# A nanobody against a polyhydroxyalkanoic acid system protein

The starting design is a nanobody that lies across the strands of a polyhydroxyalkanoic acid system protein from Planctomycetia, touching it with all three CDR loops. Every structure and effect described here comes from computational prediction, and none has been measured.

Target sequence: MKEKPLNPLEVRLPHNLGVDGAHQKIDAAITRARAQYEPQVGPIHANWDTEDQLSVQFSAMGMQFKSAVEVLPTELVIQIELPAMASMFAGKIREGIEQQVGALIKA

Starting nanobody: QVQLQESGGGLVQAGGSLRLSCATSTHLSSIGAVAWFRQAPGKEREFVAVLAIVLNLADYANSVKNRFTISRDNAKNTVYLQMNSLKPEDTAVYYCAAASGLKILRSPESYDNWGQGTQVTVSS

Co-folded model of the target and the binder:
């Protein structure tokens, strides 16, 4: 009954790329992330559900990570469902996203 | 501030169905989560369901699991609660609520904007 409480982390990152520009940058980043990390974490499942909505899922250390990105004209909204054991690292995960994704979307 | 308006309440017989709507004044993607709570006379407001909007991932109170479904329509800026197999104990005023922060989503204190409520009455 409490085995899967919803406990998402949200990060909002401003950008000035427009939806199409941000989409292109994110696609390139996914390609790089697969090449760099899939040997360590296994398959990274990334799918654009619409032009503006990306789903990303992967498993690491026996934990499933589910995330989504909404591309808005001037910001990205990223939500991540953290497994219970990963919630103690939420601050580090937020910082990593802000640093890596923030750098990616700067014009 | 996001404004929320519920609709779709009414009188229905036990075993019946209703769909509640929660129309928002902003794009849903600007809202972290939207939840439904309900309050029966003489009782505290209780959690029913929540949707983390961008994730499109739901959580439900045990009492409504497998009977109620929360969903969204981004084009209409609307969140829905489909209520099936209704029971007299589901009778309550139903409120939608929006949270910008995503902490403790089953708690009403996590929600900073609330609708006015819509009455659902389930007769036996």
């Amino acid at each position: 009954m409490k085995e899967k409480p919803l406990n998402p982390l949200e990060v909002r990152l401003p950008h000035n790329l427009g939806v199409d520009g941000a989409h292109q940058k994110i696609d390139a980043a996914i390609t790089r992330a697969r090449a760099q990390y899939e040997p360590q974490v296994g398959p990274i499942h990334a799918n654009w559900d619409t032009e503006d909505q990306l789903s990303v899922q992967f498993s690491a250390m026996g934990m499933q990570f589910k995330s989504a990105v909404e591309v808005l004209p001037t910001e990205l909204v990223i939500q991540i469902e953290l497994p219970a054991m990963a919630s103690m690292f939420a601050g580090k995960i937020r910082e990593g996203i802000e640093q890596q994704v923030g750098a990616l979307i700067k014009a | 501030q996001v404004q929320l308006q519920e609709s779709g309440g009414g009188l229905v017989q036990a075993g019946g169905s209703l769909r509640l709507s929660c129309a928002t004044s902003t794009h849903l993607s600007s809202i972290g989560a939207v939840a439904w709570f309900r309050q029966a006379p003489g009782k505290e407001r209780e959690f029913v369901a929540v949707l983390a909007i961008v994730l499109n991932l739901a959580d439900y109170a045990n009492s409504v699991k497998n009977r109620f479904t929360i969903s969204r329509d981004n084009a209409k800026n609307t969140v829905y609660l489909q209520m099936n197999s209704l029971k007299p104990e589901d009778t309550a005023v139903y409120y939608c609520a929006a949270a910008s922060g995503l902490k403790i989503l089953r708690s009403p204190e996590s929600y900073d904007n609330w609708g006015q409520g819509t009455q659902v009455t389930v007769s036996s």

Numbering runs sequentially along each chain, without an antibody scheme. In CDR2, Val54 and Leu55 rest on the strands around target Gln79, and both form backbone hydrogen bonds with it. In CDR1, Ser29 hydrogen-bonds to target Glu70, while Ser30 and Gly32 make backbone hydrogen bonds with target Arg12 and Gln79, respectively. Binder Leu57, Asp59, Leu102 and Leu105 cover the target's N-terminal stretch around Leu6 and Pro8.

Each trial mutates the parent sequence, meaning the best design so far.

## The N-terminal stretch and its surroundings

The first trial, p.Leu102Ile/p.Arg106Lys, is predicted to bind far more weakly. Leu102 lies against target Pro8, Glu10 and Gln79, whereas Arg106 has no stable partner. The variant cannot be placed reliably on the target. Branching nearer the backbone may spoil the fit at 102, though the two mutations are not separated.

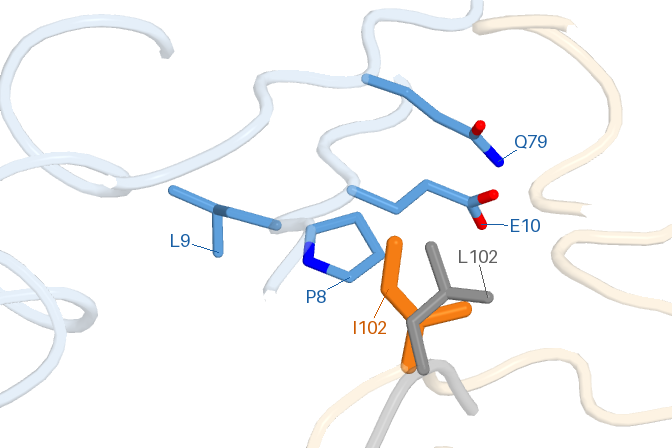
Binder p.Leu102Ile is shown near target Pro8, Glu10 and Gln79, with the old side chain gray, the new one orange and target residues blue. In every panel, a dashed line is a polar contact in that particular model; only those that persist from model to model count as bonds in the text.

With p.Leu57Tyr/p.Leu105Phe, predicted binding is much weaker. Both leucines touch target Leu6, with Leu57 also reaching Glu81 and Leu105 reaching Pro8. No dependable arrangement emerges for the aromatic pair, so one or both rings may be too bulky here.

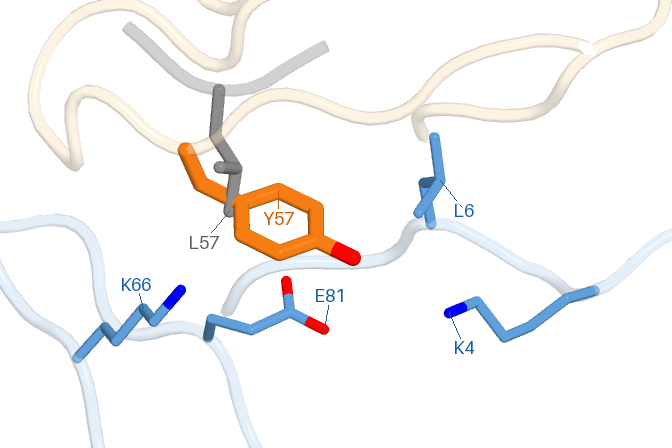
Binder p.Leu57Tyr sits beside target Lys4, Leu6, Lys66 and Glu81.

The combination p.Ser30Met/p.Gly32Gln/p.Asp59His brings a large predicted loss. In the parent sequence, Ser30 and Gly32 supply backbone hydrogen bonds and Asp59 leans on target Leu6. Longer side chains might hold CDR1 away from the strands, but the variant's placement is too uncertain to tell.

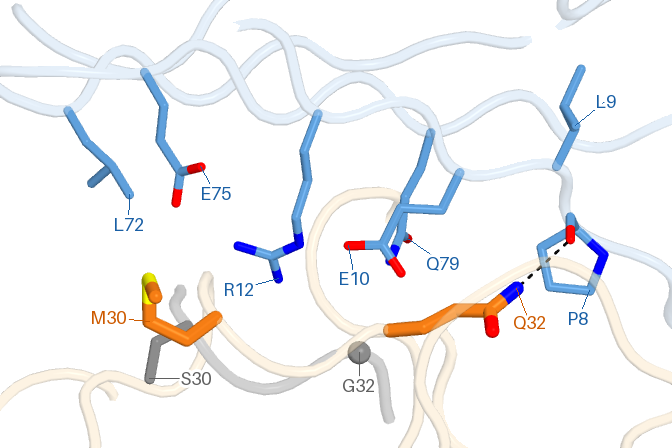
Binder p.Gly32Gln and p.Ser30Met appear with target Glu10, Arg12, Leu72 and Gln79.

Next, p.Leu57Val/p.Leu105Ile is predicted to impair binding severely. The leucines around target Leu6 become beta-branched residues, and the complex is no longer well defined. Both replacements are hydrophobic, which suggests that shape matters at one position at least.

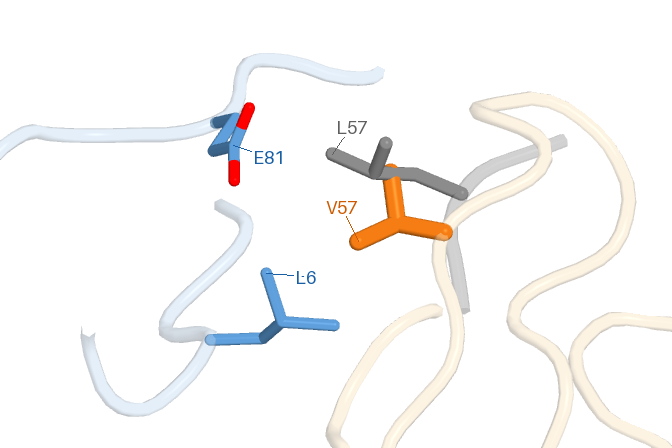
Binder p.Leu57Val is drawn with target Leu6 and Glu81.

## The strands beneath CDR1 and CDR2

The variant p.Leu28Ile/p.Val54Leu/p.Leu55Phe is expected to be a much weaker binder. Leu28 makes no lasting contact, but Val54 sits on target Ala68, Val69, Glu70, Val77 and Gln79, and Leu55 on Ser67, Gln79, Ile80 and Glu81. Enlarging both may overcrowd this central patch, and the variant finds no convincing position.

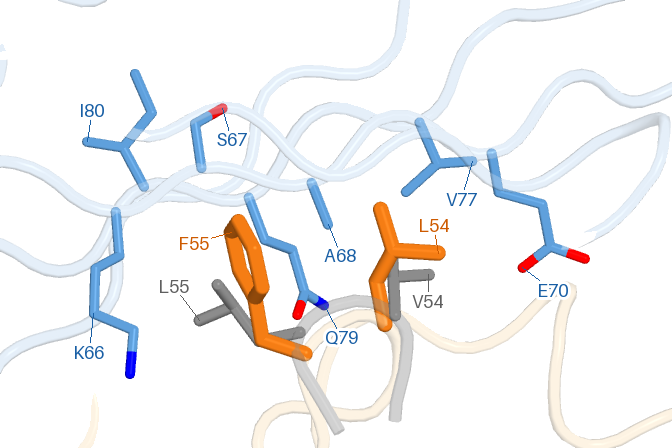
Binder p.Leu55Phe and p.Val54Leu are shown against target Ser67, Ala68, Val77 and Gln79.

Predicted binding is far weaker for p.Ile31Leu/p.Leu55Phe. Ile31 only grazes target Arg12, so the well-packed Leu55 is the likelier source of the loss. The new contacts cannot be read with confidence.

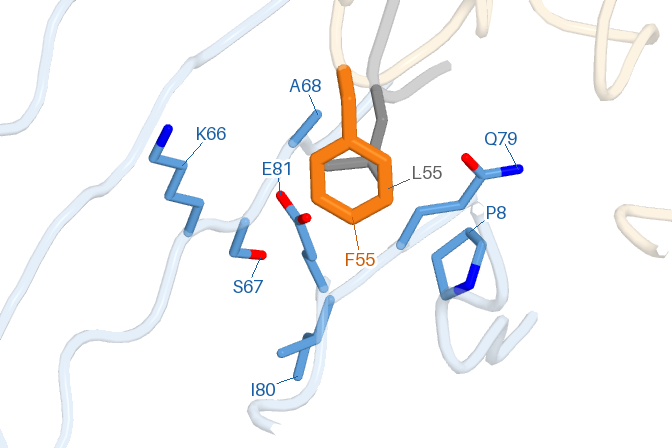
Binder p.Leu55Phe lies near target Ser67, Gln79, Ile80 and Glu81.

With p.Ser29Ala/p.Ser100Lys, the nanobody is predicted to bind more tightly. Ala29 gives up the serine's hydrogen bond to target Glu70 but stays against that residue, adding contact with Leu72 and a backbone hydrogen bond with Arg12. Binder His27 also settles onto target Leu72, while binder Leu105 leaves target Leu6. Ser100 had brushed target Glu10, and Lys100 has no regular partner. Closer seating of CDR1 is thus a plausible explanation, although neither mutation is tested alone. Both enter the parent sequence.

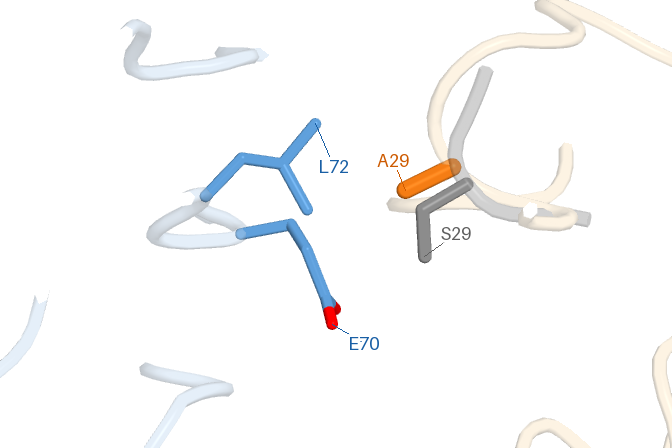
Binder p.Ser29Ala is shown beside target Glu70 and Leu72.

The pair p.Ala29Ser/p.Leu55Phe gives a large predicted loss. It alters both the alanine on target Glu70 and Leu72 and the leucine lying between target Lys66 and Glu81, leaving no trustworthy complex. Serine at 29 was compatible with the starting interface, so suspicion falls mainly on the broad, rigid ring at 55.

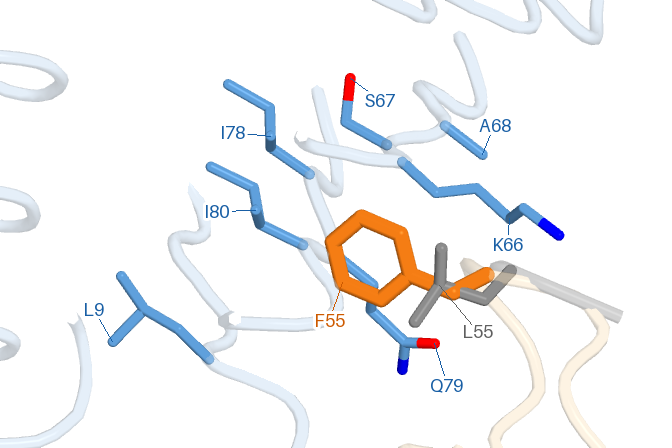
Binder p.Leu55Phe, overlaid on the earlier design's pose, appears with target Lys66, Ser67, Gln79 and Ile80.

Introducing p.Val54Trp/p.Leu55Ser is predicted to impair binding greatly. The original residues pack around target Gln79 and bond to it through the backbone, whereas the variant has no settled orientation. Tryptophan may be too large for the valine's site, and serine too small and polar to replace leucine.

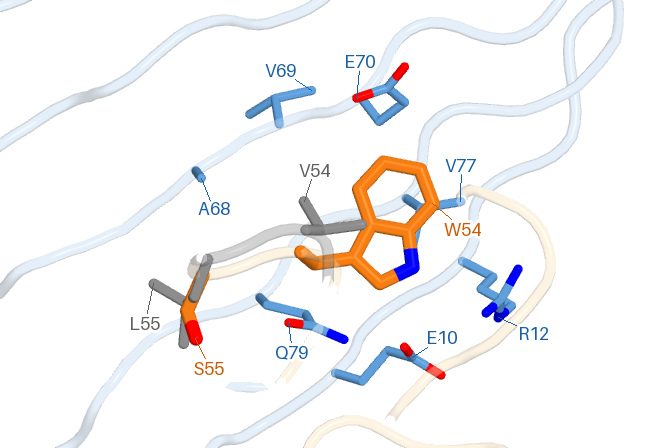
Binder p.Val54Trp/p.Leu55Ser is laid onto the earlier design's pose near target Ala68, Glu70, Val77 and Gln79.

## CDR2 between target Leu6 and the strands

The variant p.Leu57Val/p.Lys103Asp/p.Asp112Ala is expected to be a stronger binder. Val57 keeps the parent sequence's contacts with target Leu6 and Lys66 but loses Glu81. Asp103 skims target Asn7 where the lysine had no partner, position 112 stays out of contact, and binder Leu105 regains target Leu6. These small shifts do not clearly explain the gain. All three mutations are carried forward. Since valine is acceptable at 57 here, p.Leu105Ile becomes the likelier cause of the earlier paired loss, though the backgrounds differ.

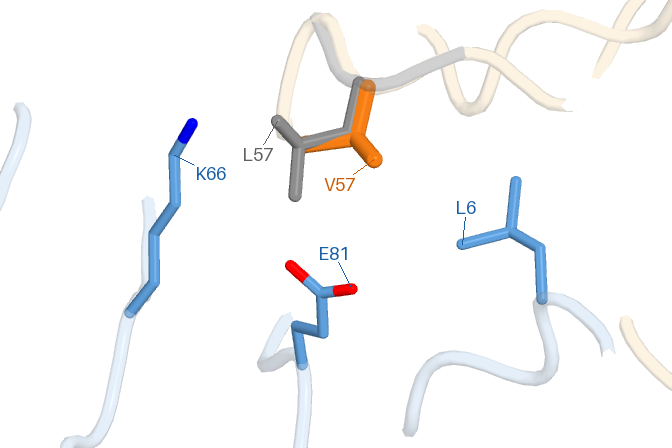
Binder p.Leu57Val is seen with target Leu6, Lys66 and Glu81.

For p.Val54Asn/p.Asp103Asn, predicted binding is much weaker. Asp103 hardly meets the target, while Val54 covers a patch that includes target Ala68 and Val77. Burying a polar amide there is probably costly, but there is no reliable complex in which to check.

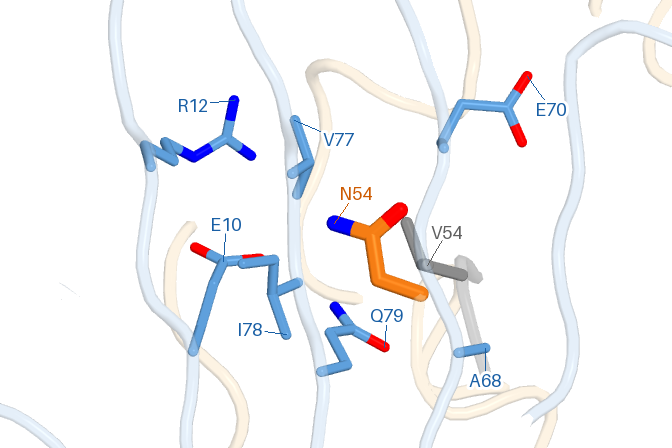
Binder p.Val54Asn, superposed on the earlier design's pose, faces target Ala68, Glu70, Val77 and Gln79.

The pair p.Ala52Leu/p.Val57Met yields a predicted gain. Ala52 scarcely reached target Leu6, Pro8 and Gln79, whereas Leu52 packs against Leu6 and Pro8. Met57 keeps target Leu6 and trades Lys66 for Glu81, and binder Leu105 again loses target Leu6. The longer nonpolar side chains seem to cover this hydrophobic stretch better, though their separate shares are unknown. Both join the parent sequence.

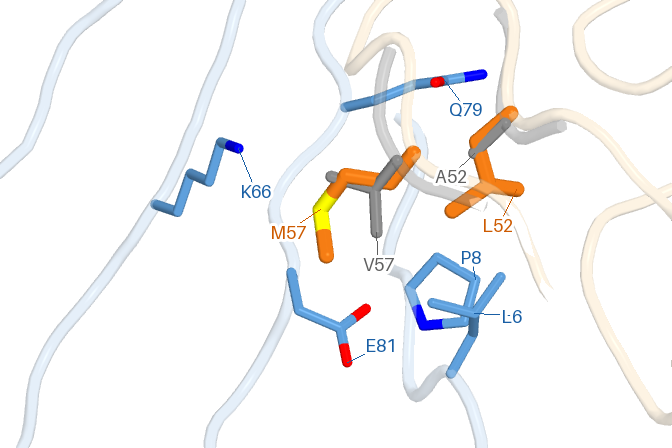
Binder p.Val57Met and p.Ala52Leu are drawn with target Leu6, Pro8, Lys66 and Glu81.

## Around target Gln79 and Glu70

With p.Gly32Tyr/p.Leu52His, the nanobody is predicted to bind far more weakly. Gly32 had its backbone bond with target Gln79, and Leu52 covered target Leu6 and Pro8. The variant's position is unresolved. Tyrosine may crowd the strand, and histidine may be too polar for the leucine's site.

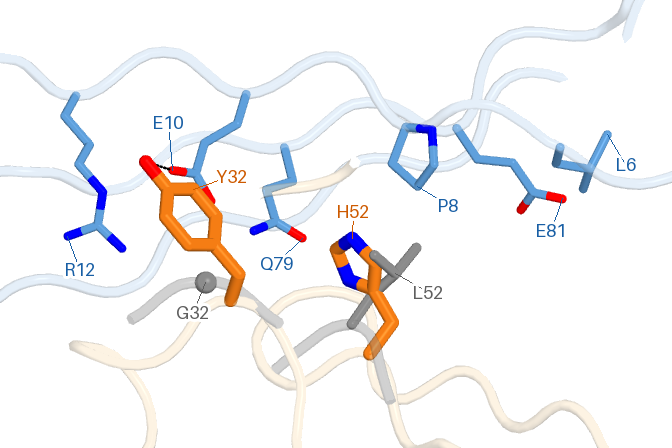
Binder p.Gly32Tyr/p.Leu52His appears near target Leu6, Pro8, Glu10 and Gln79.

A large predicted loss follows p.Val54Ile/p.Leu55Phe/p.Ser110Gly. Ser110 has no consistent contact, so the central pair around target Gln79 is the more likely cause. Like every other variant carrying Phe55, this one lacks a credible placement, although that mutation never appears alone.

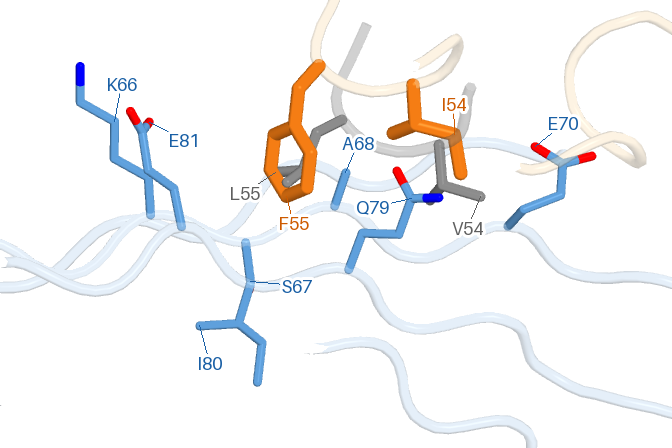
Binder p.Leu55Phe and p.Val54Ile are shown with target Ser67, Ala68, Glu70 and Gln79.

The variant p.Ile31Val/p.Gly32Asn is expected to be a far weaker binder. Val31 grazes target Arg12 as isoleucine did. Asn32 keeps the backbone bond with target Gln79 and adds packing and a hydrogen bond with Glu10, while binder Leu102 exchanges target Gln79 for Leu9. The contacts do not readily explain so large a loss. Perhaps a side chain at 32 displaces Leu102 or strains the loop, outweighing the added bond.

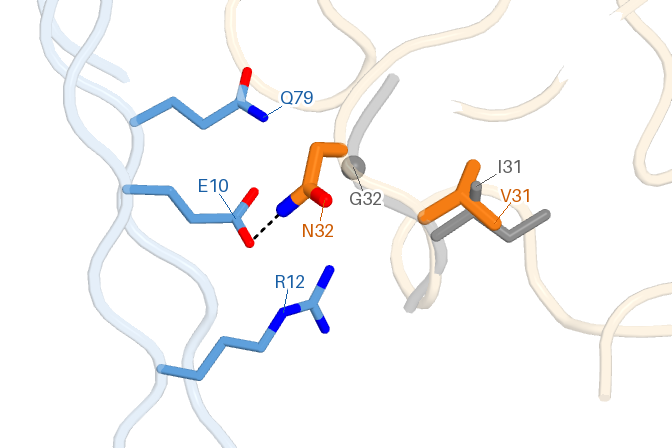
Binder p.Gly32Asn and p.Ile31Val lie by target Glu10, Arg12 and Gln79.

Predicted binding is much weaker with p.Ala29Lys/p.Val54Ile/p.Asp59Tyr. Lys29 forms a salt bridge with target Glu70 but loses Leu72 and the backbone bond with Arg12. Ile54 loses target Val69, and its backbone bond moves from Gln79 to Gln53. Tyr59 keeps target Leu6 and hydrogen-bonds to Glu81. Elsewhere in the binder, Leu105 gains target Pro8, but His27 leaves target Glu70 and Leu72, and Leu52 leaves target Leu6. The new polar bonds apparently fail to make up for a shifted interface.

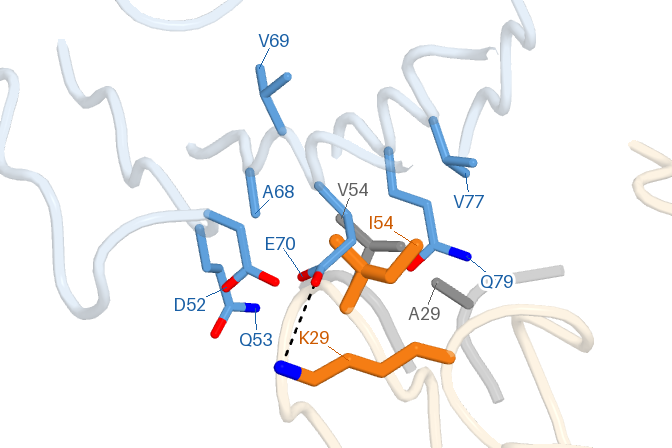
Binder p.Val54Ile and p.Ala29Lys are drawn with target Gln53, Glu70, Val77 and Gln79.

## The whole interface

The best design carries p.Ser29Ala/p.Ala52Leu/p.Leu57Met/p.Ser100Lys/p.Lys103Asp/p.Asp112Ala and is predicted to bind far more tightly than the starting nanobody, in a confidently modelled complex.

Final nanobody: QVQLQESGGGLVQAGGSLRLSCATSTHLASIGAVAWFRQAPGKEREFVAVLLIVLNMADYANSVKNRFTISRDNAKNTVYLQMNSLKPEDTAVYYCAAAKGLDILRSPESYANWGQGTQVTVSS

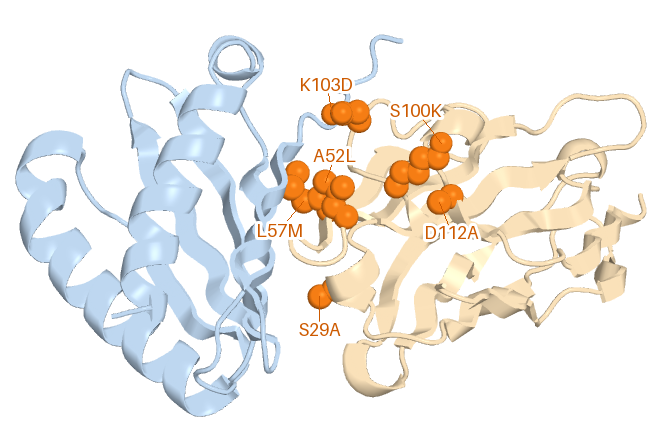
The whole final complex shows the target in pale blue and the binder in pale orange, with side chains that differ from the start as orange spheres.

The predictions favor a binder centered on Val54 and Leu55, whose aliphatic side chains fit the strands while backbone bonds hold target Gln79. In CDR1 they favor small residues, Ala29, Ser30 and Gly32, which preserve backbone bonds with target Arg12 and Gln79, alongside His27 on target Glu70 and Leu72. The target's Leu6 and Pro8 are best covered by nonpolar side chains, supplied by Leu52, Met57 and Leu102, with Asp59 also against Leu6. Binder positions 100, 103 and 112 have no clear role in contact.

The predictions disfavor larger or polar residues at 54, phenylalanine or serine at 55, replacing Gly32, and isoleucine at 102 or 105, though each warning rests on combined mutations. They favor keeping the close fit and backbone bonds over adding hydrogen bonds or salt bridges that disturb them.